Student: The target is the polymerase beta nucleotidyltransferase domain-containing protein from Runella, possibly a single domain of it: MQSLTTIIQYLENSLFFQTYNLEKIGIFGSVAREEDANDLDLLIDGDPSDFKKWIQFKEKIEADLAIKVDIMFEKYADPIILYRAKKDLIYATRH
The starting binder is a nanobody, numbered sequentially rather than by an antibody scheme: QVQLQESGGGLVQPGGSLRLSCAASGSTPSRAAWGWYRQAPGKQREPVAISFSKYSIAYAEPVKGRFTISRDNAQNKVYLQMNSLKPEDTAVYYCWLRGSGSNGESWGQGTQVTVSS

Here is the predicted structure of the unmutated complex.
């Protein structure tokens, strides 16, 4: 499993922010708590209706980091699940 | 290898409703993108409703507020509830699943939905 620090460095050193028009990518769940994790949970401020864009985003990260990725879109998330995710939230940010 | 089988299509009047089912054989991880595409005659296959993950569902703009995707984990099925159907919804509806890694894409055979007076 990749560490939280490695995942943040990967995201911040990639072209994801420019390519997908993102200012930040949230990490939550077991990775953000630095626990053993089977997946990488990401919070995105984007519009999920662009299916192909977000499938490409997800698959690139999965290939590069060898981990399964789950995406939550902030705008359309269940408020209770979003509230819980925000308690752990760590951001990779656009520089 | 996942195999997908759709059911529930048919003929319905405008304003009506249909519920499509898709049964999967084999393992369908909760993280797989799983959902529905459609193809009308002479048109390209287009996405309709996709569950990206356990957290998020995306709908194509023409179906927002009318269609609802849902999942039955115990039965290994995904459903598409289609309400307020319009003639422009007439198409073959395909179940679609994208696994991680080497699993690739899986497509069902399609089920016809026809919305006509």
């Amino acid at each position: 499993m990749q560490s939280l620090t490695t995942i943040i460095q990967y995201l911040e050193n990639s072209l994801f922010f420019q390519t997908y028009n993102l200012e930040k990518i949230g990490i939550f769940g077991s990775v953000a708590r630095e626990e053993d994790a089977n997946d990488l949970d990401l919070l995105i401020d984007g519009d999920p209706s662009d299916f192909k864009k977000w499938i490409q985003f997800k698959e690139k990260i999965e290939a590069d980091l060898a981990i399964k990725v789950d995406i939550m879109f902030e705008k359309y998330a269940d408020p209770i699940i979003l509230y819980r995710a925000k308690k752990d939230l760590i951001y990779a940010t656009r520089h | 290898q996942v195999q997908l089988q759709e059911s529930g299509g048919g003929l319905v009047q405008p304003g009506g409703s249909l519920r499509l089912s898709c049964a999967a054989s084999g393992s369908t991880p909760s993280r797989a993108a799983w959902g529905w595409y459609r193809q009308a005659p002479g048109k390209q296959r287009e996405p309709v409703a996709i569950s990206f993950s356990k957290y998020s569902i995306a709908y194509a703009e023409p179906v927002k507020g009318r269609f609802t995707i849902s999942r039955d984990n115990a039965q290994n099925k995904v459903y598409l509830q289609m309400n307020s159907l319009k003639p422009e919804d007439t198409a073959v509806y395909y179940c679609w699943l994208r696994g991680s890694g080497s699993n690739g894409e899986s497509w069902g055979q399609g089920t016809q939905v026809t919305v006509s007076s």
What is the site like?

Tutor: The target offers helix residues such as Phe51, Ile55 and Glu62, strand residues including Asp41 and Val69 through Phe73, and loop residues such as Pro48 and Lys68. All structures and binding effects here are predictions from modelled interfaces, not measurements. Each candidate is compared with the template, the best design so far. That is initially the starting nanobody, which has no reliably modelled pose.

Student: What does Ser56 to Tyr do, in the binder's CDR2?

Tutor: Predicted binding is unchanged. The nanobody finds no dependable placement with either residue, so there are no contacts to compare, and the template stays.

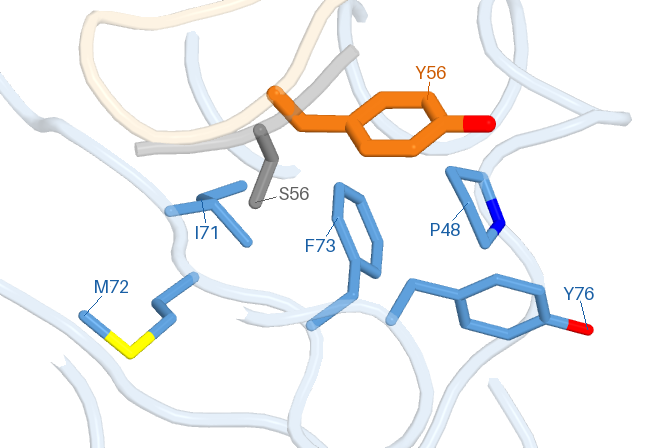
Ser56 to Tyr near target Pro48, Phe73 and Tyr76, with the old side chain gray, the new one orange and target residues blue. Here and below, any dashes link polar atoms that lie close in one sampled model; the text follows the consensus of the predictions, so the two can differ.

Student: What about Lys54 to Arg with Tyr59 to Met, both in CDR2?

Tutor: The modelled interaction is about as strong as before. Arg54 forms salt bridges with the target's Asp39, Asp41 and Asp70, while Met59 grazes its Ser49. The charges complement each other, but that brings no overall gain here, and neither change is kept.

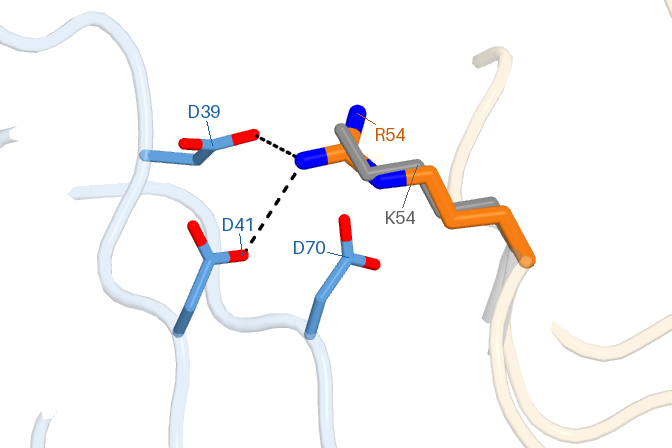
Lys54 to Arg beside target Asp39, Asp41 and Asp70.

Student: And Ile57 to Met with Tyr59 to Asp, in the same loop?

Tutor: Predicted binding holds level, so the template remains. Met57 makes no lasting contact, and Asp59 only brushes target Ser49. Neither seems to offer an anchor.

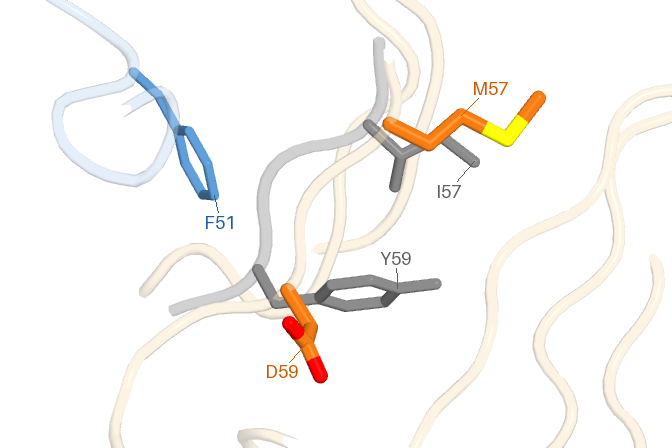
Tyr59 to Asp and Ile57 to Met, with target Phe51.

Student: How does Ala58 to Val fare, also in CDR2?

Tutor: It is computed to be neutral and is set aside. The pose is uncertain before and after, so this says little about the position's preferences.

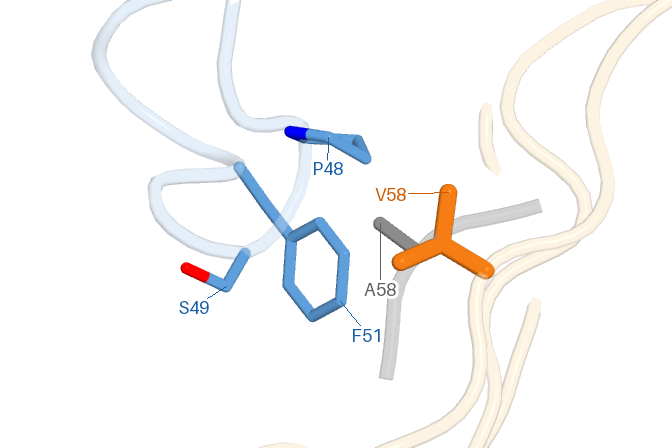
Ala58 to Val near target Pro48, Ser49 and Phe51.

Student: What happens with Arg31 to Thr in CDR1 and Phe52 to Tyr in CDR2?

Tutor: The modelled interface improves greatly, and this becomes the template. A defined pose emerges, with Tyr52 nestled against the target's Pro48, Phe51, Trp54, Ile55 and Phe73 and hydrogen-bonded to the Pro48 backbone. Tyrosine keeps a ring suited to this hydrophobic patch and adds a hydroxyl that can fix its orientation. Thr31 rests against target Lys68, and its backbone hydrogen-bonds to Lys58. Removing arginine may ease repulsion from those lysines, but the credit belongs to the pair of changes.

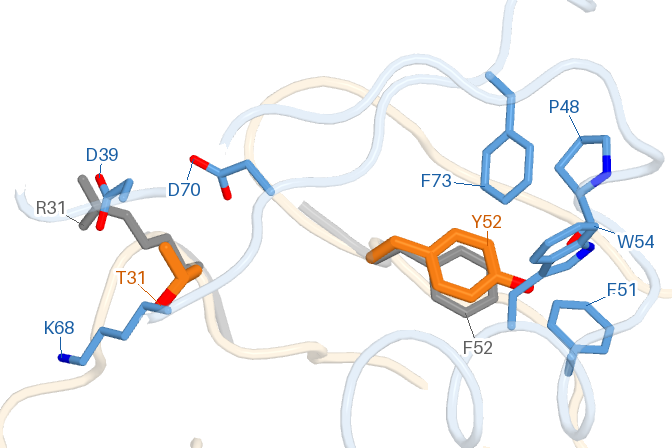
Phe52 to Tyr and Arg31 to Thr, with target Pro48, Phe51, Trp54, Lys68 and Phe73.

Student: What comes of Ser100 to Thr, in CDR3?

Tutor: Predicted binding is essentially unchanged. Serine lies against target Lys68, whereas threonine leans on Glu62. It looks like an even trade, and Ser100 stays.

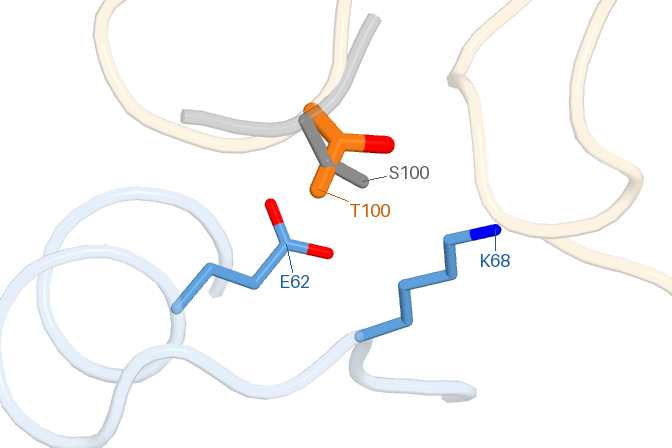
Ser100 to Thr with target Glu62 and Lys68.

Student: And Ser53 to Asp, in CDR2?

Tutor: That is computed to be highly unfavorable and is dropped. Ser53 sits against target Asp70 and hydrogen-bonds to the Ile71 backbone, but with aspartate the pose becomes unreliable. A negative charge beside Asp70 is probably repelled, and the larger side chain may crowd the strand.

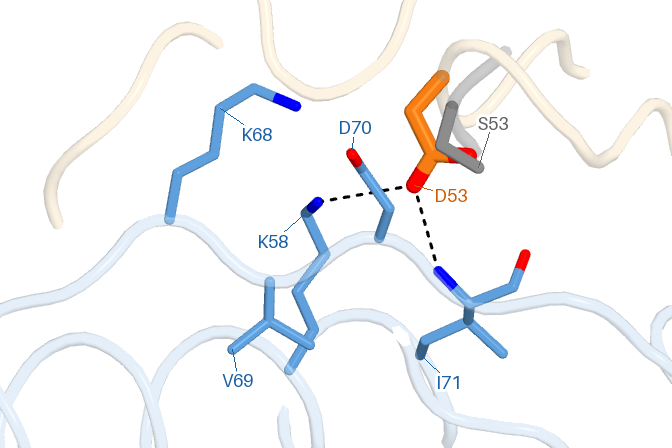
Ser53 to Asp near target Val69, Asp70 and Ile71.

Student: What about Ala58 to Glu together with Ser100 to Gly?

Tutor: The modelled interface deteriorates sharply, and the template stands. Ala58 touches target Pro48 and Phe51, and Ser100 touches Lys68, while the candidate has no settled pose. A long, charged glutamate plausibly fits poorly against those nonpolar rings, though the glycine could also be responsible.

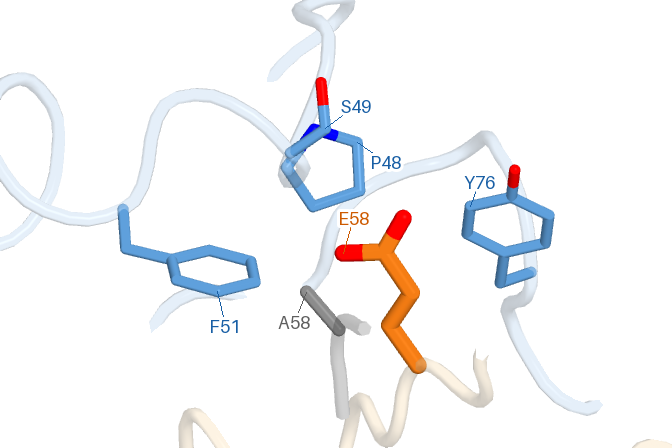
Ala58 to Glu near target Pro48, Ser49, Phe51 and Tyr76.

Student: How does Ser56 to His turn out?

Tutor: Predicted binding is greatly reduced, so serine stays. Ser56 lies against target Phe73 and hydrogen-bonds to its backbone, and histidine leaves the nanobody without a clear placement. A ring may be too bulky for so close an approach. The earlier tyrosine had no established pose to disrupt.

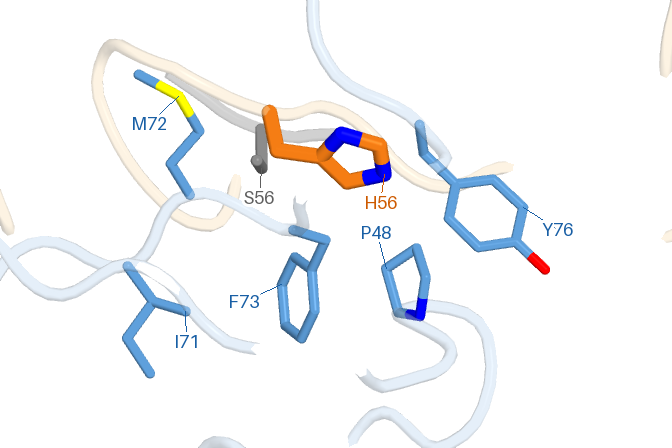
Ser56 to His near target Ile71, Met72 and Phe73.

Student: What does Ala58 to Gly do?

Tutor: The modelled interaction gets stronger, and Gly58 joins the template. Alanine presses against target Pro48 and Phe51, whereas glycine only skims them and Ser49. Lighter contact does not itself explain a gain, but removing the methyl group may relieve crowding or let the backbone adjust.

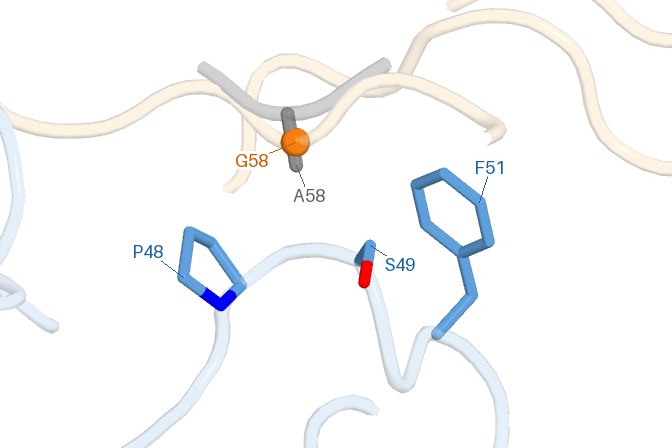
Ala58 to Gly beside target Pro48, Ser49 and Phe51.

Student: And next door, Tyr59 to Phe?

Tutor: There is no appreciable shift in predicted binding. Either ring makes only glancing contact with target Ser49 and Phe51, so the hydroxyl appears dispensable. The template keeps tyrosine.

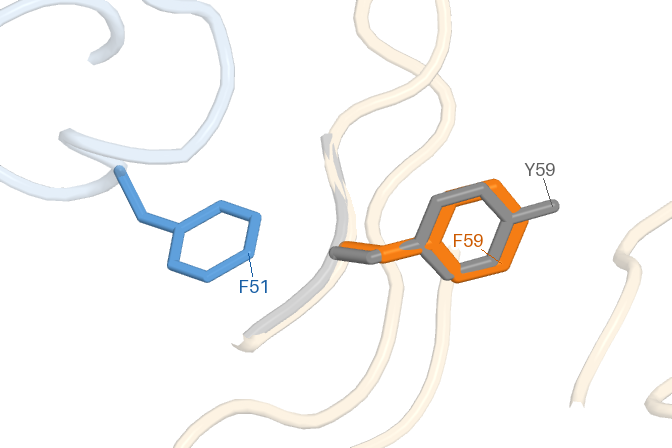
Tyr59 to Phe with target Phe51.

Student: What about Gly101 to Leu, in CDR3?

Tutor: Predicted binding is improved, making this the template. Glycine has no persistent contact, but leucine settles against the target's Glu62, Ala66, Ile67 and Lys68, and its backbone hydrogen-bonds to Glu62. It probably helps by covering nonpolar surface, which includes the carbon chains of the charged residues.

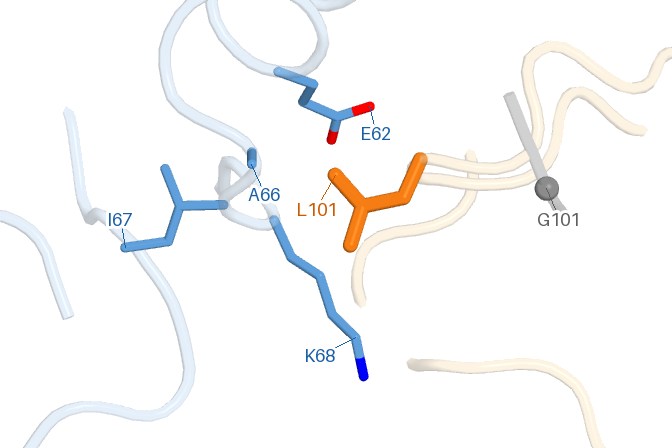
Gly101 to Leu with target Glu62, Ala66, Ile67 and Lys68, the old binder overlaid on the new pose.

Student: What follows from Ser30 to Arg in CDR1 with Ile50 to Gln in CDR2?

Tutor: The pair is computed to be very unfavorable and is discarded. In the template, Ser30 just reaches target Asp70 and Ile50 rests on Phe51, but the candidate loses its defined pose. Polar glutamine may be a poor partner for that ring, although arginine's bulk could matter too.

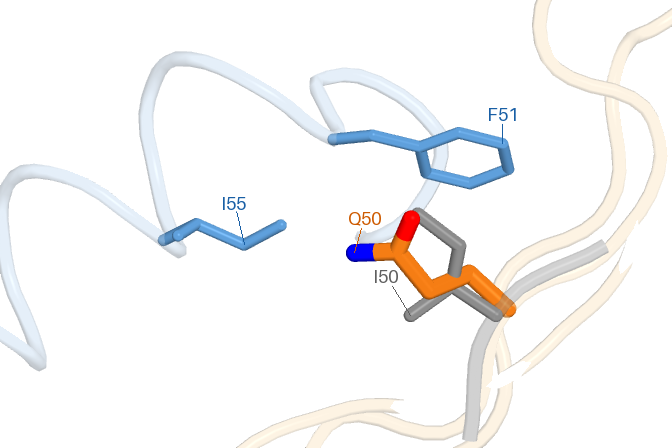
Ile50 to Gln near target Phe51 and Ile55.

Student: And Ser30 to Val with Tyr59 to Gly?

Tutor: The modelled interaction gets much weaker, so neither is carried forward. Val30 grazes target Asp70 as serine does, while Gly59 gives up tyrosine's faint contacts. Elsewhere, the binder's Ser56 loses its hydrogen bond to the Phe73 backbone. Perhaps the ring at 59 supports CDR2's shape, but the two changes cannot be separated.

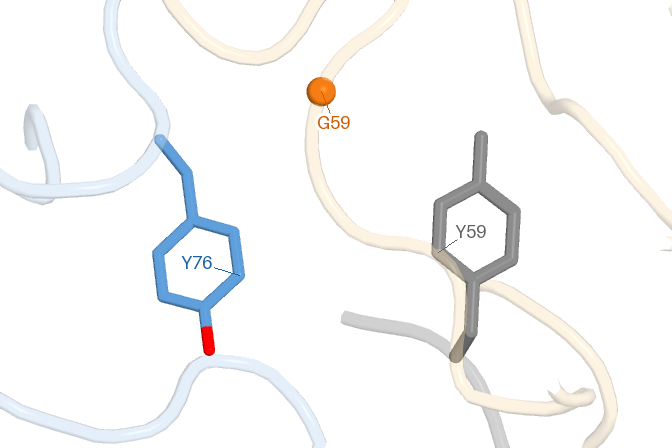
Tyr59 to Gly with target Tyr76, the old binder overlaid on the new pose.

Student: How about Trp96 to Val and Leu101 to Tyr, both in CDR3?

Tutor: Predicted binding is reduced, and the template is retained. Trp96 reaches target Ile55, which the shorter valine does not. Tyr101 still meets Glu62, Ala66 and Ile67, but lacks leucine's Lys68 contact and backbone hydrogen bond. The binder's Arg98 also shifts its packing from Glu59 to Ile55. Either change could account for the decline.

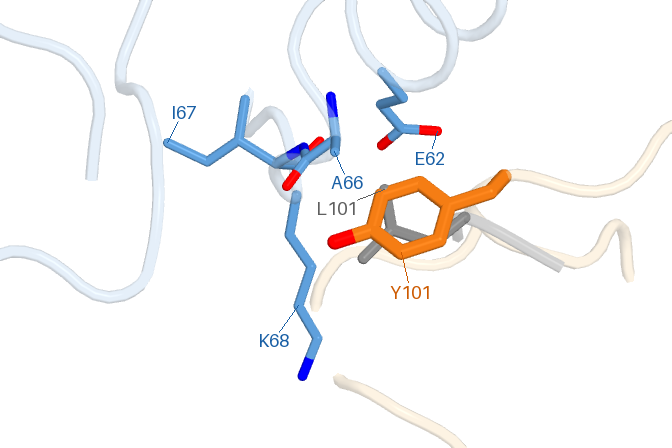
Leu101 to Tyr with target Glu62, Ala66, Ile67 and Lys68.

Student: What happens with Ser53 to Gly and Lys54 to Arg?

Tutor: The modelled interface improves, and both enter the template. Lys54 pairs only with target Asp70, whereas Arg54 forms salt bridges with Asp39, Asp41 and Asp70 and adds a backbone hydrogen bond to Asp70. Its broad guanidinium group suits clustered carboxylates. Gly53 gives up serine's bond to Ile71 and only brushes Asp70. The binder also loses contacts from Thr31 to Lys68 and Tyr52 to Phe51, plus Leu101's hydrogen bond.

Arginine brought no gain alongside Met59 in the starting design, so it may need an anchored pose or glycine's flexibility beside it.

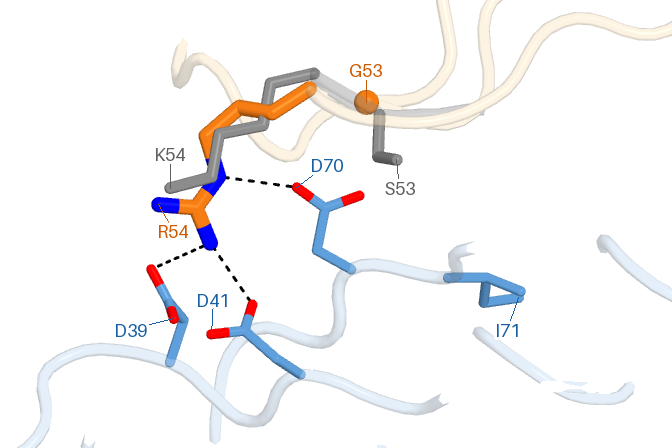
Lys54 to Arg and Ser53 to Gly, with target Asp39, Asp41, Asp70 and Ile71.

Student: What does Gly58 to Ile do?

Tutor: Predicted binding falls steeply, so glycine stays. Isoleucine turns glycine's light touch into firm contact with target Pro48 and Phe51, and reaches Tyr76. The binder's Thr31 gains contact with Lys68 and Val69, and Tyr52 regains Phe51, but Tyr52 stops packing against Pro48 and Arg98 against Glu59. The branched side chain may wedge the binder out of position, so added contact need not mean a better fit.

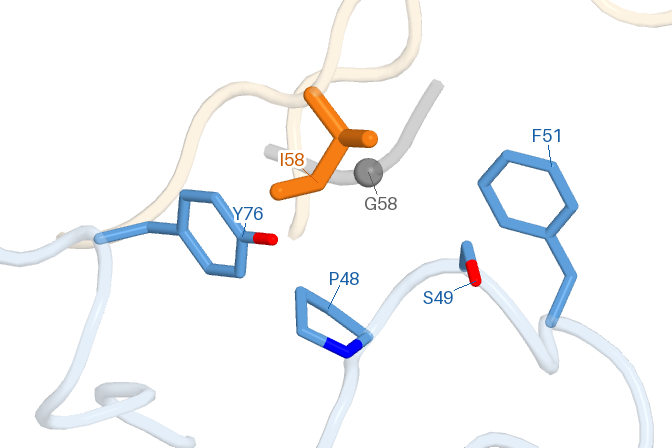
Gly58 to Ile with target Pro48, Ser49, Phe51 and Tyr76.

Student: And Tyr52 to Asp with Arg98 to Lys in CDR3?

Tutor: The modelled interface deteriorates badly, and the template is kept. Asp52 gains a salt bridge with target Lys58 but abandons tyrosine's hydrophobic contacts and bond to Pro48. Lys98 keeps the salt bridge to Glu59 without arginine's packing. Thr31 moves from Asp39 to Lys68, and the hydrogen bonds from Arg54 to Asp70 and Ser56 to Phe73 disappear. Losing the aromatic anchor is the likelier cause, though it is not isolated.

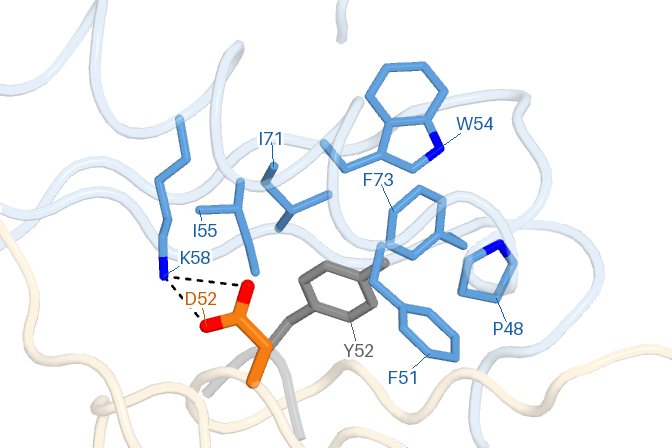
Tyr52 to Asp with target Pro48, Trp54, Ile55, Lys58 and Phe73.

Student: Which design is best overall?

Tutor: The one carrying Thr31, Tyr52, Gly53, Arg54, Gly58 and Leu101. Its predicted binding is far better than the start's, and its interface is modelled with confidence: QVQLQESGGGLVQPGGSLRLSCAASGSTPSTAAWGWYRQAPGKQREPVAISYGRYSIGYAEPVKGRFTISRDNAQNKVYLQMNSLKPEDTAVYYCWLRGSLSNGESWGQGTQVTVSS

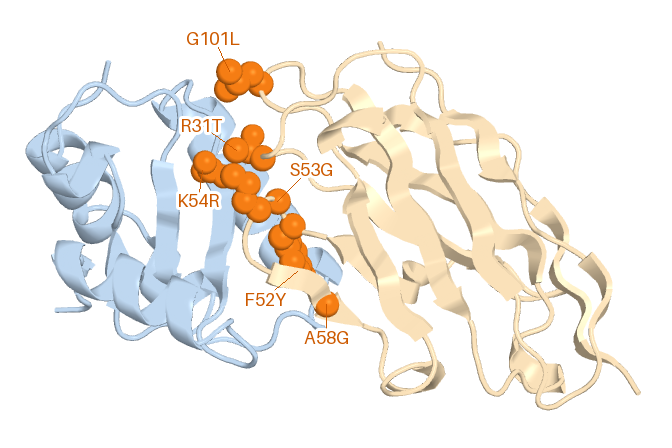
The whole final complex, target pale blue and binder pale orange, with side chains that differ from the start as orange spheres.

Student: So what does this target want from a binder?

Tutor: The predictions favor a CDR2-centered interface, with Tyr52 against the target's Pro48, Trp54, Ile55 and Phe73, Arg54 at its aspartate cluster, and a small hydrogen-bonding Ser56 at the Phe73 backbone. Binder Tyr55, never varied, spreads over Phe28, Ile71, Met72 and Ile81 and hydrogen-bonds to Asp41. The binder's nonpolar Ile50 and framework Pro47 cover Phe51, while compact Thr31 lies by Asp39 and Asp70.

In CDR3, the favored design puts Trp96 on Ile55, positively charged Arg98 at Glu59, small polar Ser100 at Glu62, and aliphatic Leu101 against Ala66 and Ile67. The predictions prefer glycine at binder position 58 and, alongside Arg54, at 53. They argue against aspartate at 53, histidine at 56 and bulk at 58 and, less certainly because other changes came with them, against removing the rings at 52, 59 and 96 or making position 50 polar.